# Designing a nanobody against Rv1608c

The target is Rv1608c, a putative peroxiredoxin from Mycobacterium tuberculosis.

Target sequence: MKTGDTVADFELPDQTGTPRRLSVLLSDGPVVLFFYPAAMTPGCTKEACHFRDLAKEFAEVRASRVGISTDPVRKQAKFAEVRRFDYPLLSDAQGTVAAQFGVKRGLLGKLMPVKRTTFVIDTDRKVLDVISSEFSMDAHADKALATLRAIRSG

Starting nanobody: DVQLVESGGGLVQPGGSLRLSCAASGRITSRFVMGWFRQAPGKEREFIGAILLSNGRAYYALSEKGRFTISRDNSKNTLYLQMNSLRPEDTAVYYCAAVNLDDEDDDDDFEYWGQGTLVTVSS

A model of the two together, with the target as the first chain:
């Protein structure tokens, strides 16, 4: 999945078990979908907290923040409760959506189930940006926000 | 511009031990995964295990757990494979491989490969 591609619709439960459909989320504006390898690990916590801390900035560009991992709903719920996330954490337990986006790992999957990758998705389901970094935890939110700001001013 | 050179292969008797080395040169950073593969004659290349350079966490294929140990010398950019209790079925060419996690295009697509070192386990 790369910039300019169209994302097929999907539906996954969030941390409360509530079904969330991409097309419904997009009705409120662009979606920043960030894949993380494992809930409640230090890197994923830093990344998700940075997205949380930028809530006002993403609201200013009318974008939704949506986390996604292969963790079960129960683990996403614990993650969100402990860190007080104000956005959905989707459970892709079978890795089907990760495979659709091309971020599911094979041989390295026992180390890291998914690539740490963020997709900025416009309301027409087109990918505006792809941010891939295993080690720059703040870059995912910062670059997604920069992309959305650039589009609004242009 | 990463180069990998394996060494330490040779002839060893069943039950013996051997340590393979992989000298890495060029721009190897903590953002890399390094690993070991082997290929026996007429067989597909087999994954042995890998290590994440940022934290030293290793993963092994289940069939090799307990006999083989992956380690590294951070100061020398050298990856090791310690092989114990060797058996004739361990006879293969052993390859060192590496990938920068920030630059990979596909899952399991190791970008850099050594030329391999032959291990023969025979009496």
């Amino acid at each position: 999945m790369k910039t300019g591609d169209t994302v097929a619709d999907f539906e996954l439960p969030d941390q409360t078990g509530t079904p969330r459909r991409l097309s419904v989320l997009l009705s409120d504006g662009p979606v920043v979908l960030f894949f993380y390898p494992a809930a409640m690990t230090p890197g994923c916590t830093k990344e998700a907290c940075h997205f949380r801390d930028l809530a006002k900035e993403f609201a200013e560009v009318r974008a939704s923040r949506v986390g996604i991992s292969t963790d079960p709903v129960r683990k996403q719920a614990k993650f969100a409760e402990v860190r007080r996330f104000d956005y959905p954490l989707l459970s892709d337990a079978q890795g089907t959506v990760a495979a659709q986006f091309g971020v599911k790992r094979g041989l390295l999957g026992k180390l890291m189930p998914v690539k740490r990758t963020t997709f900025v998705i416009d309301t027409d389901r087109k990918v505006l940006d792809v941010i891939s970094s295993e080690f720059s935890m703040d870059a995912h939110a910062d670059k997604a926000l920069a992309t959305l700001r650039a589009i609004r001013s242009g | 511009d990463v180069q990998l050179v394996e060494s330490g292969g040779g002839l060893v008797q069943p039950g013996g031990s051997l340590r393979l080395s992989c000298a890495a040169s060029g721009r190897i950073t903590s953002r890399f995964v390094m690993g070991w593969f082997r290929q026996a004659p007429g067989k597909e290349r087999e994954f042995i295990g890998a290590i994440l350079l940022s934290n030293g966490r290793a993963y092994y294929a289940l069939s090799e757990k307990g006999r083989f140990t992956i380690s590294r010398d951070n100061s020398k950019n050298t990856l090791y494979l310690q092989m114990n209790s060797l058996r004739p079925e361990d006879t293969a060419v052993y390859y060192c491989a590496a990938v920068n996690l920030d630059d990979e295009d596909d899952d399991d697509d190791f970008e850099y490969w050594g030329q391999g070192t032959l291990v023969t386990v025979s009496s």

The site consists mostly of loops. One target stretch, Arg105 to Lys115, has basic ends and presents the hydrophobic Leu107, Leu108, Leu111 and Met112. Another, Ser133 to Ser136, carries Glu134 and Phe135. Numbering is sequential along each chain and follows no antibody scheme.

All structures and binding effects here are computed, so they are plausible estimates rather than measurements. Each round mutates the parent sequence, meaning the best design so far.

## Round 1: Tyr59Trp

Tyr59Trp, in CDR2, leaves predicted affinity about the same. Tyrosine rests against target Lys110 and Leu111, and the larger tryptophan also reaches Leu108. Contacts form elsewhere too, but binder Phe47 loses target Leu107, so gains and losses may cancel. Tyr59 stays.

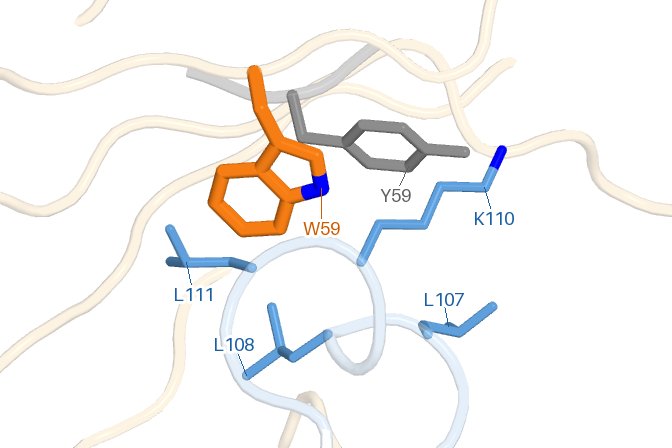
Tyr59Trp with target Leu107, Leu108, Lys110 and Leu111, showing the old side chain in gray, the new in orange and target residues in blue. The close-ups each come from a single predicted structure, whose polar contacts are dashed; the text goes by what most predictions agree on, which may be fewer bonds.

## Round 2: Ile28Thr and Asp102Glu

With Ile28Thr in CDR1 and Asp102Glu in CDR3, predicted affinity increases slightly. Neither residue at 28 contacts the target consistently. Asp102 hydrogen-bonds to the backbone of target Glu134. Glutamate, one methylene longer, keeps that bond, adds others to Ser133 and the Phe135 backbone, and lies against both residues. The extra reach may help, but this round does not separate the mutations. Both carry forward.

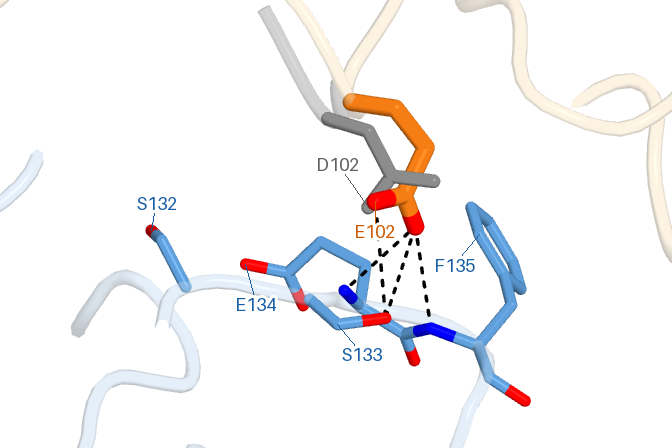
Asp102Glu with target Ser133, Glu134 and Phe135.

## Round 3: Ser54Phe

Ser54Phe, in CDR2, brings a slight increase in predicted affinity. Serine only grazes target Phe135, whereas phenylalanine settles against it, probably burying more nonpolar surface. Nearby, binder Leu52 gains contact with target Leu111 and Met112. Phe54 joins the parent sequence.

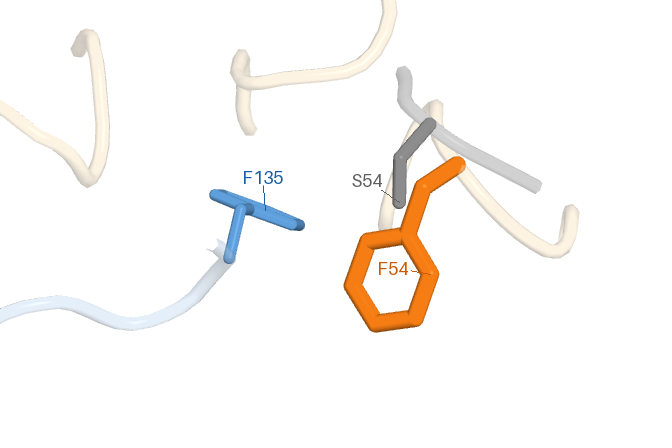
Ser54Phe with target Phe135.

## Round 4: Tyr59Asp, Leu101Phe and Asp108Phe

Combining Tyr59Asp with the CDR3 mutations Leu101Phe and Asp108Phe decreases predicted affinity sharply. In the parent sequence, Tyr59 meets target Lys110 and Leu111, Leu101 meets target Met112 and Phe135, and Asp108 hydrogen-bonds to the target's Gly106 backbone. The mutant cannot be placed reliably on the target, so its contacts are unknown. It is dropped.

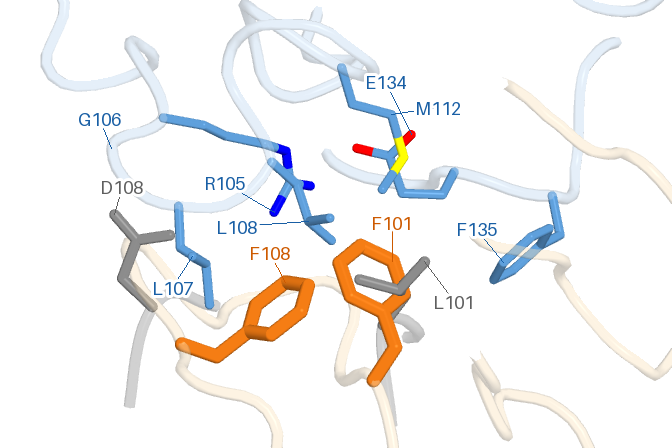
Asp108Phe and Leu101Phe with target Arg105 to Leu108, Met112 and Phe135.

## Round 5: Arg31Met, Leu52Val and Phe54Tyr

Arg31Met in CDR1, with Leu52Val and Phe54Tyr in CDR2, causes a large decrease in predicted affinity. Binder Arg31 and Phe54 originally touch target Phe135, while Leu52 covers target Leu111 and Met112. A shorter valine or an added hydroxyl could spoil that fit, but no dependable complex emerges to show it. None is kept.

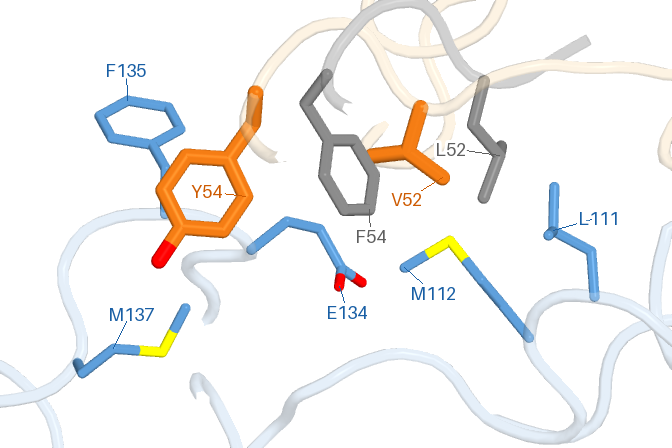
Phe54Tyr and Leu52Val with target Leu111, Met112 and Phe135.

## Round 6: Arg31Phe, Leu52Met and Asp108Ile

After Arg31Phe, Leu52Met and Asp108Ile, predicted affinity decreases steeply. Isoleucine cannot reproduce the aspartate side chain's hydrogen bond to target Gly106, and the other mutations reshape the partners of target Phe135, Leu111 and Met112. The binding geometry is uncertain, leaving the cause open. The parent sequence stands.

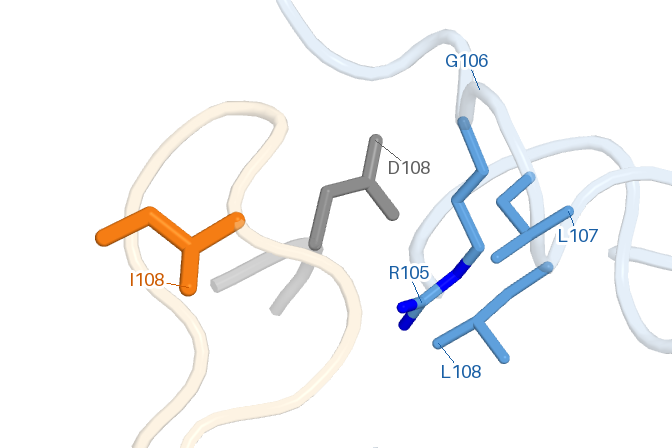
Asp108Ile with target Arg105 to Leu108.

## Round 7: Arg31Leu and Leu101Val

Arg31Leu and Leu101Val together greatly decrease predicted affinity. Both shorten side chains that lie against target Phe135 and may leave its ring less covered, although the modelled complex is too uncertain to confirm this. Both are discarded.

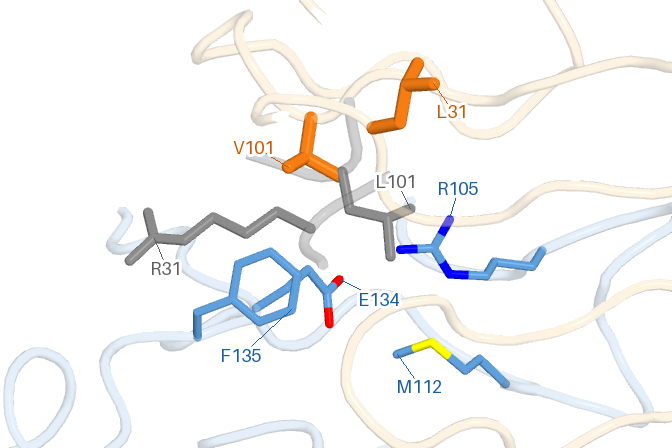
Leu101Val and Arg31Leu with target Met112, Glu134 and Phe135.

## Round 8: Glu102Asp, Glu104Pro and Asp107Pro

Glu102Asp, Glu104Pro and Asp107Pro, all in CDR3, decrease predicted affinity. Residue 102 retains only its bond to the target's Glu134 backbone. Residue 104 loses its faint contact with target Arg105 and Lys115, and residue 107 remains peripheral. Binder Asp106 gains a salt bridge to Arg105, but Asp108 lets go of target Gly106. The prolines may constrain the loop unfavorably, and the set is dropped.

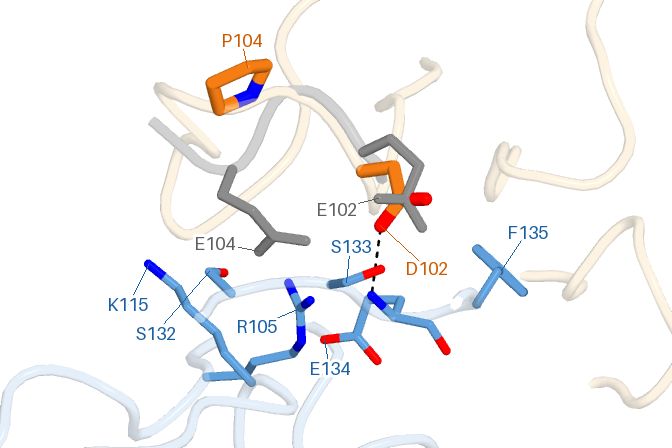
Glu102Asp and Glu104Pro with target Arg105, Lys115 and Ser132 to Phe135.

## Round 9: Glu102Asp

On its own, Glu102Asp leaves predicted affinity essentially unchanged. The bonds to target Ser133 and Phe135 disappear, while binder Arg57 gains one to the target's Leu111 backbone, perhaps compensating. This points to the prolines in round 8 and cautions against crediting glutamate alone in round 2. Glu102 stays.

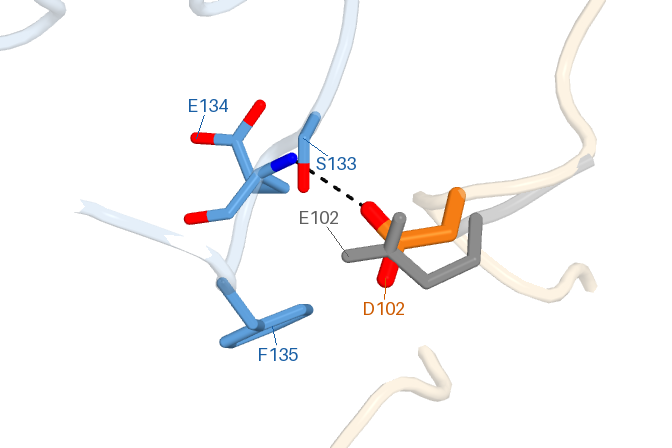
Glu102Asp with target Ser133, Glu134 and Phe135.

## Round 10: Arg31Tyr, Leu52Phe and Asp107Ala

Arg31Tyr, Leu52Phe and Asp107Ala produce a decrease in predicted affinity. Tyr31 still meets target Phe135, but Phe52 holds Met112 without Leu111, and Ala107 loses a marginal contact with target Lys115. The nanobody shifts, possibly to accommodate the rings, and its Phe47 moves from target Leu107 to Leu111. Nothing carries forward.

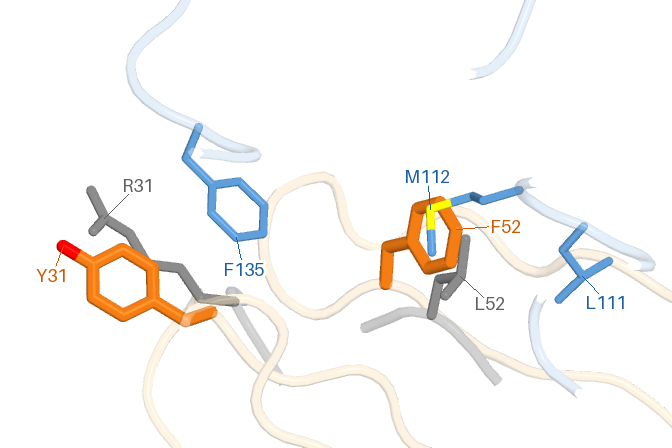
Leu52Phe and Arg31Tyr with target Leu111, Met112 and Phe135.

## Round 11: Arg31Val, Phe54Lys and Glu102Asn

With Arg31Val, Phe54Lys and Glu102Asn, predicted affinity decreases greatly. All the original residues touch target Phe135, so losing arginine's length, an aromatic ring and a carboxylate together plausibly disrupts that patch. The new contacts cannot be assigned with confidence, and the variant is set aside.

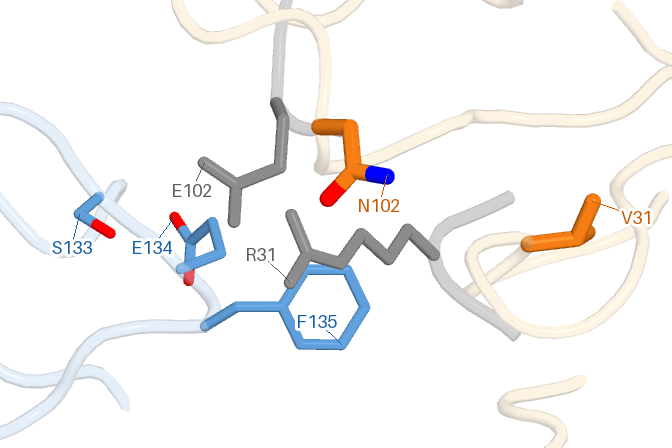
Glu102Asn and Arg31Val with target Ser133, Glu134 and Phe135.

## Round 12: Tyr59Trp

Tyr59Trp, repeated on the current parent sequence, decreases predicted affinity. Tryptophan again adds target Leu108 to Lys110 and Leu111. Despite gains elsewhere, binder Val33 loses Leu108 and binder Leu52 loses Met112. Here, as in round 1, the bulkier ring seems to gain contact at its neighbors' expense. Tyrosine is retained.

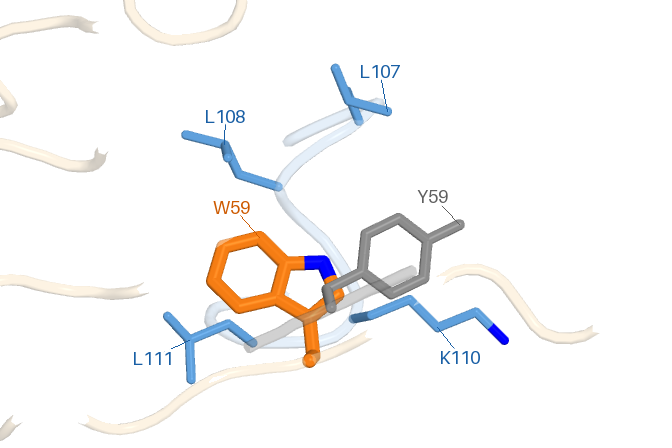
Tyr59Trp with target Leu107, Leu108, Lys110 and Leu111.

## Round 13: Arg57Asp, Leu101Trp and Asp107Trp

Arg57Asp in CDR2, together with Leu101Trp and Asp107Trp, gives a large decrease in predicted affinity. Binder Arg57 and Asp107 only brush target Leu111 and Lys115, respectively, while Leu101 sits against target Met112 and Phe135. Tryptophan may crowd that spot, but there is no trustworthy arrangement to inspect. The parent sequence remains.

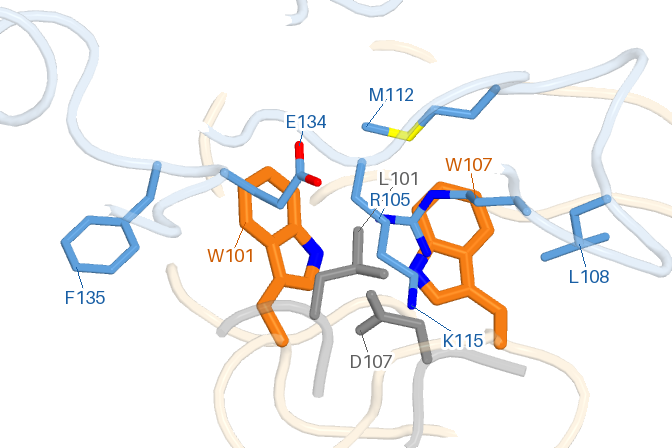
Leu101Trp and Asp107Trp with target Arg105, Met112, Lys115 and Phe135.

## Round 14: Thr29Ser, Val33Ala and Asp108His

When Thr29Ser and Val33Ala in CDR1 accompany Asp108His, predicted affinity increases greatly. Residue 29 has no lasting target contact before or after, and the smaller Ala33 still touches target Leu108. His108 gives up aspartate's contacts with target Arg105 and Gly106, while binder Asp109 takes over hydrogen bonding to the Gly106 backbone. Binder Arg57 also bonds to the target's Leu111 backbone, though Leu101 loses target Met112.

The loops may seat better overall, but no single mutation can be credited. All three carry forward.

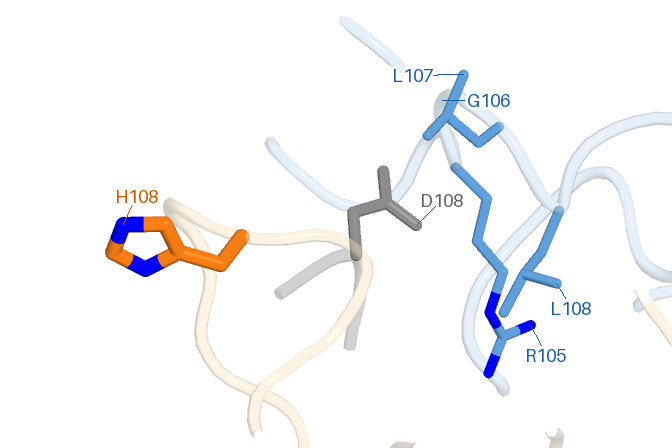
Asp108His with target Arg105 to Leu108.

## Round 15: Glu104Thr

Glu104Thr makes little difference to predicted affinity. Glutamate forms a salt bridge with target Arg105 but also sits near the negatively charged Glu134. Threonine touches target Ser132 instead, and removing an attraction along with a repulsion may balance out. Glu104 stays.

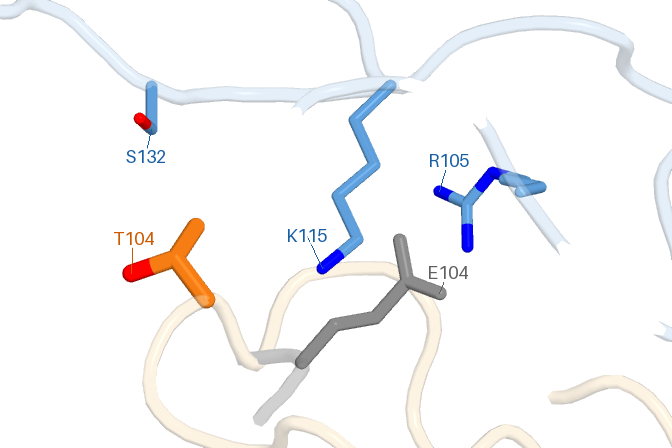
Glu104Thr with target Arg105, Lys115 and Ser132.

## The final design and what the target favors

The best design comes from round 14 and carries Ile28Thr, Thr29Ser, Val33Ala, Ser54Phe, Asp102Glu and Asp108His. Its predicted affinity is far higher than the starting nanobody's, and its interface is modelled with confidence.

Final sequence: DVQLVESGGGLVQPGGSLRLSCAASGRTSSRFAMGWFRQAPGKEREFIGAILLFNGRAYYALSEKGRFTISRDNSKNTLYLQMNSLRPEDTAVYYCAAVNLEDEDDDHDFEYWGQGTLVTVSS

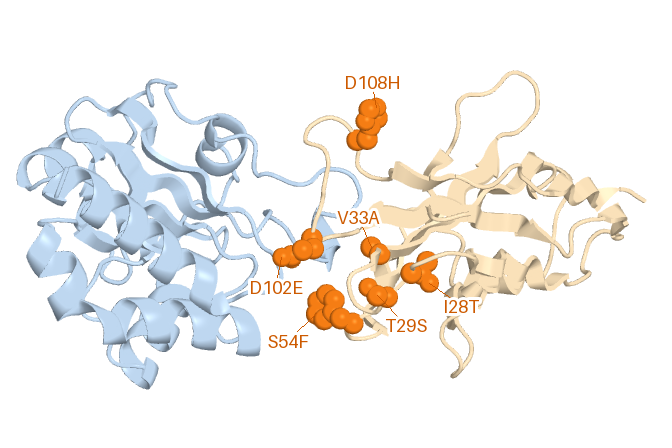
The final complex, with the target pale blue, the binder pale orange and side chains that differ from the start as orange spheres.

The predictions favor surrounding target Phe135 with a long Arg31, an aromatic Phe54 and a medium-sized aliphatic Leu101. Beside them, either glutamate or aspartate at binder position 102 can bond to the target backbone.

Along the other stretch, they favor nonpolar cover: binder Phe37, Phe47 and Phe110 on Leu107, a small Ala33 on Leu108, and Leu52 and Tyr59 on Leu111. Binder Arg57 and Asp109 hydrogen-bond to the target backbone, so position 108 need not be acidic. Binder Glu104 and Asp106 pair with target Arg105 and Lys115, although the charge at 104 appears dispensable.

The predictions argue against tryptophan at 59 and paired prolines at 104 and 107. Every variant replacing Arg31, Leu52 or Leu101 also loses predicted affinity. None of those positions is tested alone, but keeping them is the safer choice.